Antibody variants against an Aeromonas HEPN domain protein

A glutamate on a helix, held between an arginine and a lysine of the starting antibody, marked the binding site on the Apea-like HEPN domain-containing protein from Aeromonas. All structures and binding effects described here were predicted by computation, and none was measured.

Target sequence: MENIEERFLGYFRLLESLCHNTKCHIDADALNVLIGRAKPFMRKYFNDSKGVSSFLNGLPRYNRSKYNTEKCISDFYKKIPKIVTDKWDFNSKNIKDVCTLRNDITHANNFYIEESEIIKKTAFVEALLIFALGEKIGINVDIMATVINRMTGYHVLMKNDAY

Starting antibody Fv: VH: QVQLVQSGAEVKKPGASVKVSCKASGYIFSLSAFHWVRQAPGQGLEWMGRIFWLGGYTKYAPRLQDRVTMTRDTSTSTVYMELSSLRSEDTAVYYCARSYMGNGMDYWGQGTTVTVSS VL: DVVMTQSPLSLPVTLGQPASISCKSSQSLLTRKGTNMLHWFQQRPGQSPRRLIYKATNRSSGVPDRFSGSGSGTDFTLKISRVEAEDVGVYYCMQSGFIPPTFGQGTRLEIK

Backbone model:
């Protein structure tokens, strides 16, 4: 892994996976039952079997939604103790910038980003990832707050410290 | 203040490899990048690649990427460039140079002459 | 690769007179943040290159104020308000907005 962009994307993808979930607007099983009961009635009422079926068959898809990636990561960031995150030169506002970087790299369109910025954002994603992994394996977040100090390159996240 | 001191001149035969060192004196910001730029006799400047101090991340010029390797040793404050499968057209002065915050190369080494002759 | 084209390639100048070097890029070097990723270097005879100007307009520490850079996008200019004997050498522009970074062919400045 010699390329900073590849490292950033790898860490981002894993963080996204750990934070990502799927939610339904309403109970999916109840919706499927109601679709089944409504379908013959609506076909007769509108006299349009294909249009009614197309509409009703689409509802389960509309019912499924996900937190967007930015929100999922932002919600996770808020779980990290403030005594840790208050030391960082990164906060919840910077999560949008990180998501934008992911999109810019994956779309490979003529864009410039100063490469030390990619390194800093990678460190931010890595720090979030370490906390997310700790949570998934059941480690207390206060213990993780101590462990994070051993992350290689952690110092680039700190306020007023260019190195 | 940073000073970059490079290893001495090399004479090589075609097909051999050369490894040039560049030792930095003074404080090295972790977000510094170290570049290698070469200059053939009577010619202009050609960027070969760069390595970031933090993490050792590399990028190489596409036309050289199969033959060039850049490394760094944090314990000795030294960066290295190795060029393999040398050809006569690789005869040049090889410079190491530091950049910071995307501002271009502000410190340059003295250059290392590499001569490739049969 | 982004092609950097300098003109003139040879620039004889009388001491005390101004000099101007043009650098044109095949692609815009202006970033979304409003910065131009264009840098100027001086290489005196027998010496390593020295950075003069970074990001089109910013003068490096220790560089006399007779040197100035201007331009944006694809067209850039290095100006020397009053040429001195120590200014003899080759001047290069370099773009760092695209991989690989590329240099102009160089402009050789000489005293008439």
């Amino acid at each position: 892994m010699e390329n900073i962009e590849e490292r950033f994307l790898g860490y981002f993808r894993l963080l996204e996976s750990l934070c990502h979930n799927t939610k339904c607007h309403i109970d999916a099983d109840a919706l499927n039952v109601l679709i089944g009961r409504a379908k013959p009635f609506m076909r007769k009422y509108f006299n349009d079997s294909k249009g009614v079926s197309s509409f009703l068959n689409g509802l389960p898809r509309y019912n499924r939604s996900k937190y967007n990636t930015e929100k999922c990561i932002s919600d996770f960031y808020k779980k990290i103790p403030k005594i840790v995150t208050d030391k960082w030169d990164f906060n919840s506002k910077n999560i949008k910038d990180v998501c934008t970087l992911r999109n810019d790299i994956t779309h490979a369109n003529n864009f410039y980003i100063e490469e030390s910025e990619i390194i800093k954002k990678t460190a931010f994603v890595e720090a979030l990832l370490i906390f997310a992994l700790g949570e998934k394996i059941g480690i207390n977040v206060d213990i993780m707050a101590t462990v994070i100090n051993r992350m290689t390159g952690y110092h680039v996240l700190m306020k007023n410290d260019a190195y | 203040q940073v000073q970059l001191v490079q290893s001495g001149a090399e004479v090589k035969k075609p097909g051999a490899s050369v490894k040039v060192s560049c030792k930095a004196s003074g404080y090295i910001f972790s977000l510094s990048a170290f570049h290698w730029v070469r200059q053939a006799p009577g010619q202009g400047l050609e960027w070969m690649g760069r390595i970031f101090w933090l993490g050792g991340y590399t990028k190489y010029a596409p036309r050289l990427q199969d033959r060039v390797t850049m490394t760094r040793d944090t314990s000795t404050s030294t960066v290295y460039m190795e060029l393999s499968s040398l050809r006569s057209e690789d005869t040049a002065v090889y410079y190491c140079a530091r950049s910071y915050m995307g501002n271009g190369m502000d410190y340059w080494g003295q250059g290392t002459t590499v001569t490739v002759s049969s | 690769d982004v092609v950097m084209t300098q003109s003139p390639l040879s620039l004889p100048v009388t001491l005390g007179q101004p000099a101007s070097i043009s650098c044109k890029s095949s692609q815009s070097l202006l970033t979304r943040k409003g910065t131009n990723m264009l840098h100027w270097f001086q290489q005196r005879p027998g010496q390593s290159p020295r950075r003069l100007i970074y990001k089109a307009t910013n003068r490096s520490s220790g560089v006399p104020d007779r040197f100035s850079g201007s331009g944006s996008g694809t067209d850039f200019t290095l100006k020397i308000s009053r040429v001195e004997a120590e200014d003899v050498g080759v001047y290069y522009c370099m773009q760092s907005g695209f991989i690989p970074p590329t240099f102009g062919q160089g402009t050789r400045l000489e005293i008439k």

Numbering is sequential along each chain. Antibody residues are labelled heavy or light, and all others, such as that glutamate, Glu115, belong to the target. Each mutant was compared with its parent, the best design at the time.

The first mutant had asparagine in place of heavy Tyr27, which lay against the target's Tyr163, and glycine in place of light Ser96, which grazed Tyr112. Predicted affinity was about the same, and the parent was kept. The asparagine still met Tyr163 and the glycine still brushed Tyr112, suggesting that neither original side chain was essential.

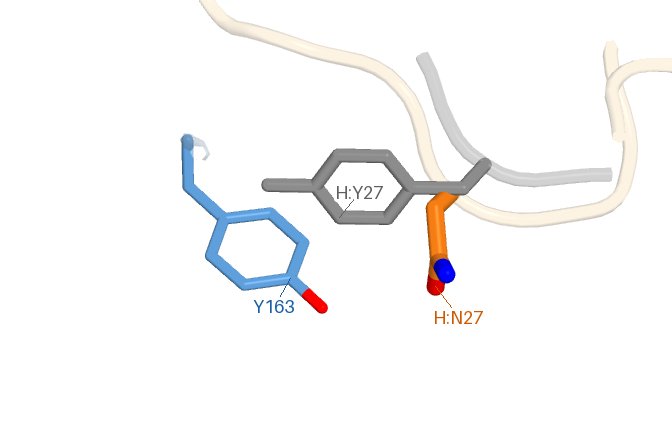
Asparagine (orange) in place of heavy Tyr27 (gray), beside the target's Tyr163 (blue). In every panel, a dashed line is a polar contact in that particular model; the description keeps to bonds found in a majority of the models.

In CDR-L3, leucine in place of light Gly97 was paired with tyrosine in place of light Phe98. The old residues made only glancing contact with Tyr112 and Asn110, respectively. Predicted affinity fell sharply. The complex could not be modelled reliably, so there were no new contacts to explain the loss, and neither substitution could be singled out.

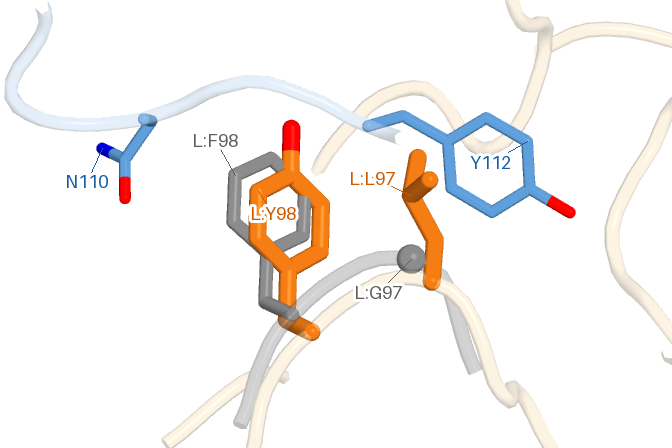
Leucine in place of light Gly97 and tyrosine in place of light Phe98, with the target's Asn110 and Tyr112.

Valine in place of light Arg32 changed a CDR-L1 residue that formed a salt bridge with Asp104. This lowered predicted affinity. No dependable structure emerged, but a short, uncharged side chain cannot pair with a carboxylate, which probably accounted for the fall.

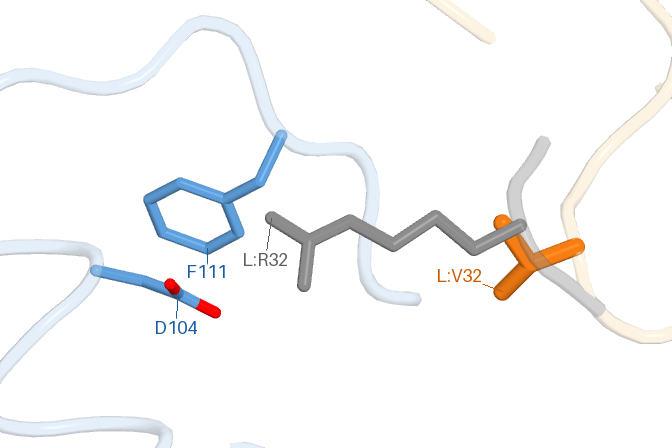
Valine in place of light Arg32, with the target's Asp104 and Phe111.

Another mutant carried methionine in place of light Gly97, which had scarcely reached Tyr112. Predicted affinity rose, and this mutant became the parent. The methionine packed against Tyr112, while heavy Phe29 gained contact with Ala162, heavy Phe52 met Ser116, and heavy Tyr27 left Tyr163. A flexible, nonpolar side chain probably helped by covering aromatic surface that glycine left open.

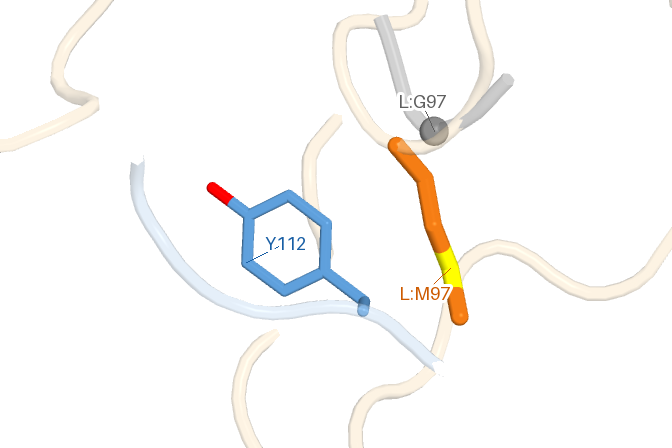
Methionine in place of light Gly97, beside the target's Tyr112.

Valine in place of heavy Ala33, which had no consistent target contact, came together with leucine in place of light Met97, which rested on Tyr112. A large fall in predicted affinity followed, with no trustworthy model of the complex. Both mutants with leucine at light position 97 had fared badly, hinting that its branched shape fitted less well than methionine. Each carried a second substitution, however, so leucine's part remained unproven.

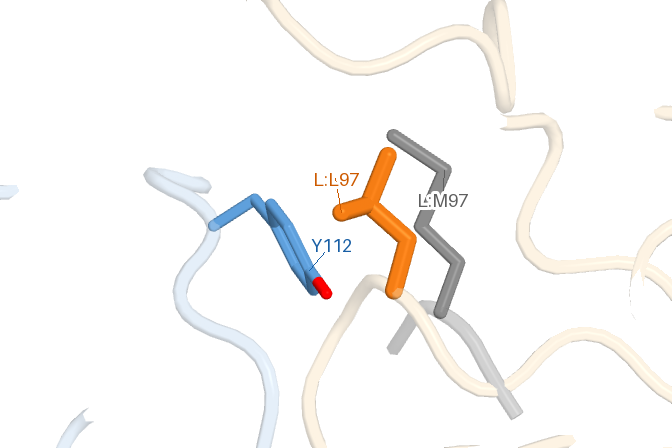
Leucine in place of light Met97, beside the target's Tyr112.

Tyrosine in place of heavy Arg50 altered a CDR-H2 residue that lay against Glu115 and formed a salt bridge with it. Predicted affinity dropped steeply, and the antibody could not be placed with confidence. The cause may have been the loss of positive charge beside an acidic patch, the poor fit of a rigid ring, or both.

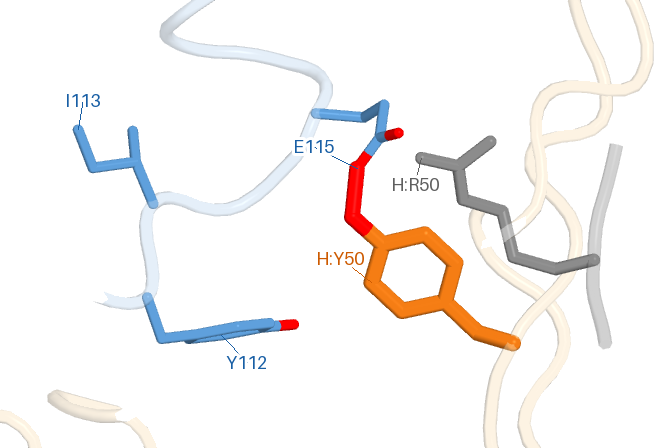
Tyrosine in place of heavy Arg50, with the target's Tyr112, Ile113 and Glu115.

Also in CDR-H2, methionine in place of heavy Phe52 was combined with arginine in place of heavy Lys59. The phenylalanine had touched Glu115, Ser116 and Ile119, and the lysine had paired with Glu5. Predicted affinity held roughly level, so the parent stayed. The arginine kept the salt bridge, and the methionine contacted Ile4, Glu115 and Ile119. The antibody shifted, bringing heavy Leu31 onto Tyr163, heavy Ala33 onto Glu115 and heavy Trp47 onto Tyr112, while light Thr31, Met37 and Met97 stopped packing against Tyr112. These gains and losses may have cancelled.

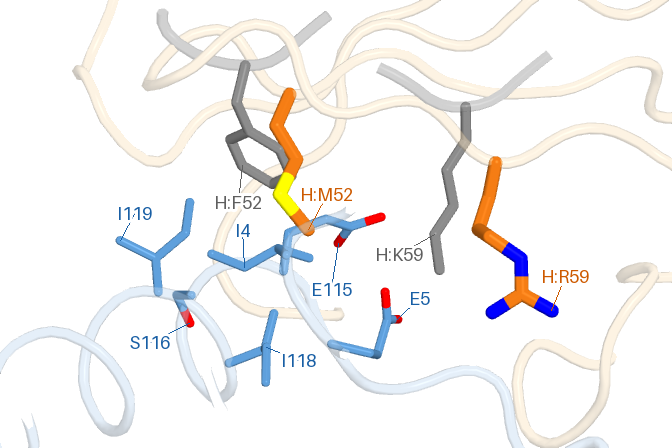
Methionine in place of heavy Phe52 and arginine in place of heavy Lys59, with the target's Ile4, Glu5, Glu115 and Ile119.

The next mutant had valine in place of heavy Leu31 and glycine in place of heavy Thr58. The leucine, in CDR-H1, had nestled among Ser116, Ile119, Lys120 and Val156, whereas the threonine only skimmed Met1. Predicted affinity was far lower, and no reliable arrangement was found. Valine may have been too short for the leucine's patch, or glycine may have loosened CDR-H2.

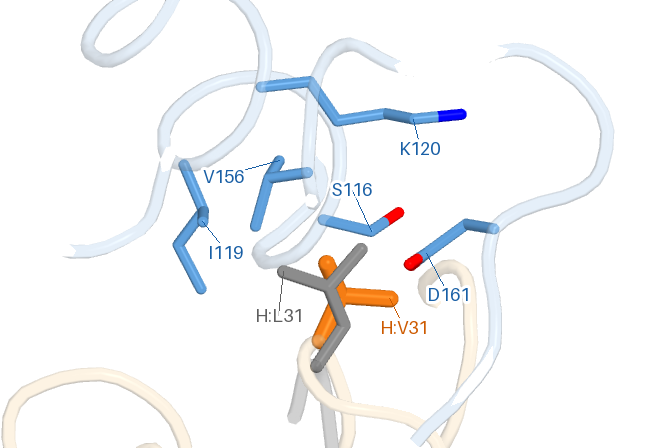
Valine in place of heavy Leu31, with the target's Ser116, Ile119, Lys120 and Val156.

Histidine in place of heavy Leu31 changed the residue on that same patch, this time alone. Predicted affinity again fell a long way. The new contacts could not be established, but a flat, polar ring was probably a poor match for Ile119 and Val156. Both mutants were consistent with a need for leucine's reach and nonpolar shape.

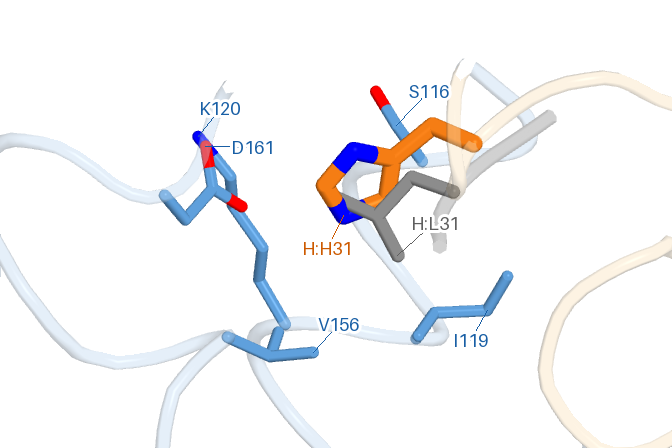
Histidine in place of heavy Leu31, with the target's Ser116, Ile119, Lys120 and Val156.

Leucine in place of heavy Phe52 was tried with methionine in place of heavy Tyr100. The phenylalanine had covered Glu115, Ser116 and Ile119, while the tyrosine, in CDR-H3, had no lasting contact. Predicted affinity rose greatly, and both substitutions joined light Met97 in the new parent. The leucine packed against Ile4, Glu115 and Ile119, and the backbone of heavy Met100 hydrogen-bonded to Glu115.

The antibody also moved. Heavy Ser30 formed a backbone-to-backbone hydrogen bond with Tyr163, heavy Leu31 reached that same residue, and heavy Ala33 met Glu115. Heavy Arg50 lost its salt bridge to Glu115, and light Thr31 and Met37 left Tyr112. Removing the bulky rings may have let the heavy loops settle around the glutamate. Neither substitution could take sole credit, particularly as methionine at heavy position 52 had made the same contacts in a mutant that gained nothing.

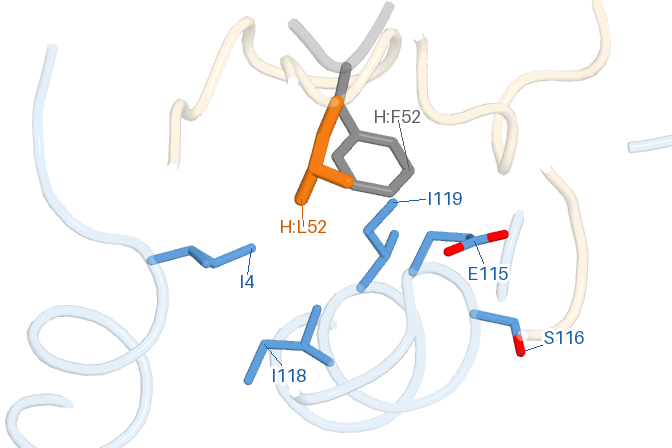
Leucine in place of heavy Phe52, with the target's Ile4, Glu115 and Ile119.

Methionine in place of heavy Ala33 lengthened a side chain that now sat against Glu115. The result was a steep fall in predicted affinity and no convincing bound structure. There was probably little room for more than a methyl group so close to the glutamate, a reading that the earlier valine mutant fitted but did not prove.

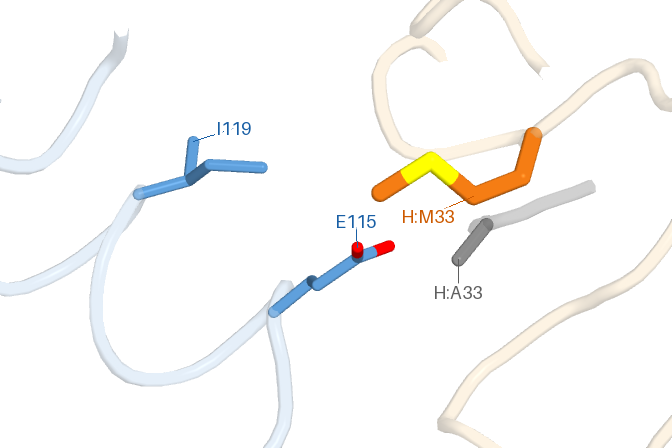
Methionine in place of heavy Ala33, with the target's Glu115 and Ile119.

Aspartate in place of heavy Gly102 added a side chain where the parent's CDR-H3 backbone hydrogen-bonded to Glu115. Predicted affinity fell. The aspartate formed hydrogen bonds with Tyr112 and the backbone of Glu115, but it also pressed its negative charge against Glu114 and Glu115. Heavy Arg50 regained its salt bridge and heavy Tyr57 reached Asn3, while heavy Leu31, Ala33 and Trp47 lost contact with Ser116, Glu115 and Tyr112, respectively. Repulsion and crowding likely outweighed the added bonds.

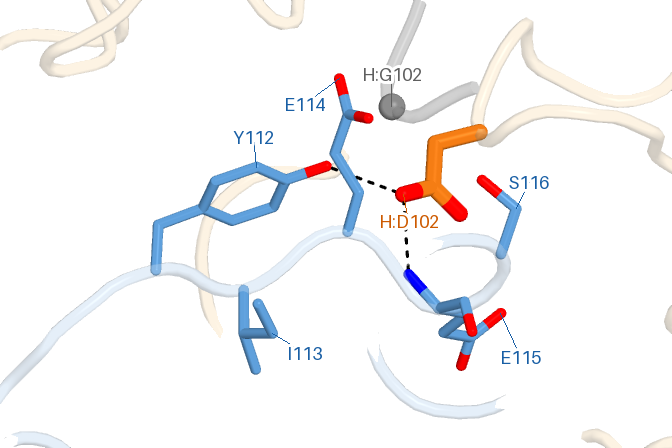
Aspartate in place of heavy Gly102, with the target's Tyr112, Glu114 and Glu115.

Lysine in place of heavy Gly102 was accompanied by isoleucine in place of light Phe98. The glycine had bonded to Glu115, and the phenylalanine in this parent leaned on Phe111. Predicted affinity came out far below the parent's, with no clear binding geometry. Since the charge should have suited the glutamates, the position may need glycine's small size or flexibility, although losing the light-chain ring could also have been responsible.

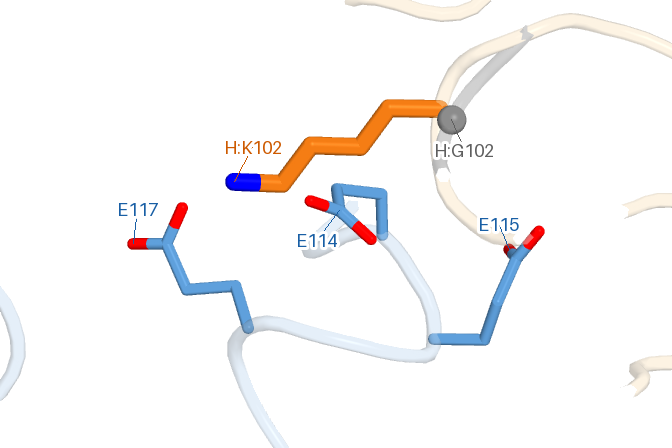
Lysine in place of heavy Gly102, overlaid on the parent's pose, with the target's Glu114, Glu115 and Glu117.

Leucine in place of heavy Tyr57 changed a CDR-H2 residue that lay across Glu2, Ile4 and Arg7 and hydrogen-bonded to Arg7. The substitution brought predicted affinity down sharply and left the structure uncertain. Leucine offers neither a broad ring nor a hydroxyl, and either may have mattered on this partly polar surface.

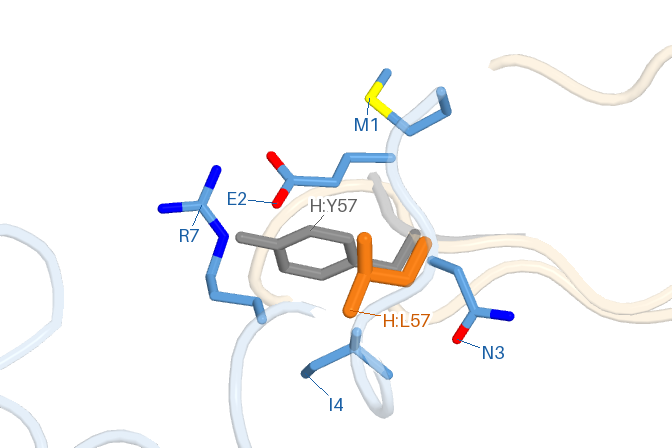
Leucine in place of heavy Tyr57, overlaid on the parent's pose, with the target's Glu2, Ile4 and Arg7.

Asparagine in place of light Arg32 revisited the partner of Asp104, which now also touched Thr100. Predicted affinity fell by a wide margin. The asparagine made no stable target contact, and heavy Leu31, Ala33 and Trp47 parted from Lys120, Glu115 and Tyr112, respectively, although heavy Arg50 paired with Glu115 again and heavy Tyr57 met Asn3. Together with the valine result, this suggested that the position needed arginine's length and charge.

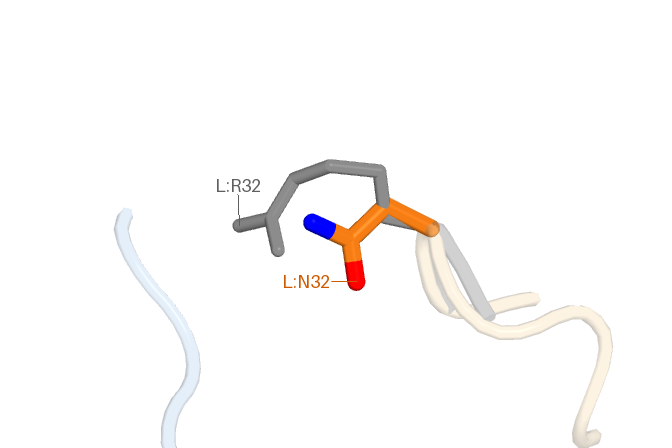
Asparagine in place of light Arg32, with the parent overlaid on the mutant's pose.

The best design overall had methionine in place of light Gly97, leucine in place of heavy Phe52 and methionine in place of heavy Tyr100. Its predicted affinity was far above that of the starting antibody, and its interface was modelled with moderate confidence.

Final sequence: VH: QVQLVQSGAEVKKPGASVKVSCKASGYIFSLSAFHWVRQAPGQGLEWMGRILWLGGYTKYAPRLQDRVTMTRDTSTSTVYMELSSLRSEDTAVYYCARSMMGNGMDYWGQGTTVTVSS VL: DVVMTQSPLSLPVTLGQPASISCKSSQSLLTRKGTNMLHWFQQRPGQSPRRLIYKATNRSSGVPDRFSGSGSGTDFTLKISRVEAEDVGVYYCMQSMFIPPTFGQGTRLEIK

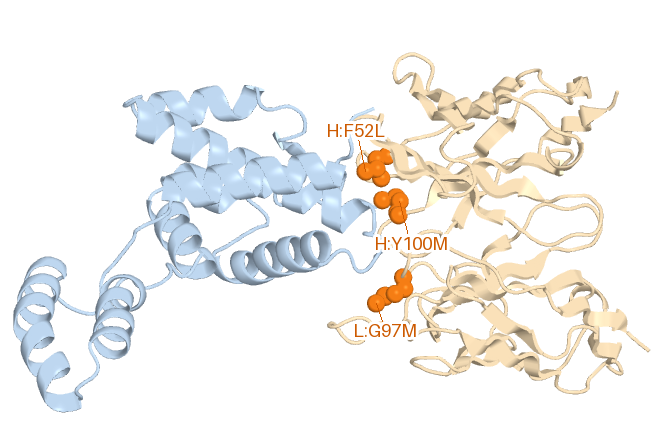
The whole final complex, with the target pale blue, the antibody pale orange and the side chains that differ from the start as orange spheres.

The predictions favored a binder that closely surrounded Glu115, with hydrogen bonds from heavy Ser99 and the backbone of heavy residues 100 to 102, a small alanine at heavy 33 and glycine at heavy 102. Leucines at heavy 31 and 52 suited the nonpolar surface around Ile119, the latter in combination with heavy Met100. Flexible light Met97 suited the aromatic loop, where it finally packed against Phe111 and shared a backbone hydrogen bond with Tyr112. Around this core, the favored design kept heavy Tyr57 against Arg7, long positive side chains at light 32 and heavy 59 for Asp104 and Glu5, and heavy Arg50 against Tyr112.

The predictions argued against bulk at heavy 33, a polar ring at heavy 31, tyrosine at heavy 50, leucine at heavy 57, negative charge at heavy 102 and short neutral side chains at light 32. Leucine at light 97 and lysine at heavy 102 also looked unfavorable, though they were tested only alongside other substitutions.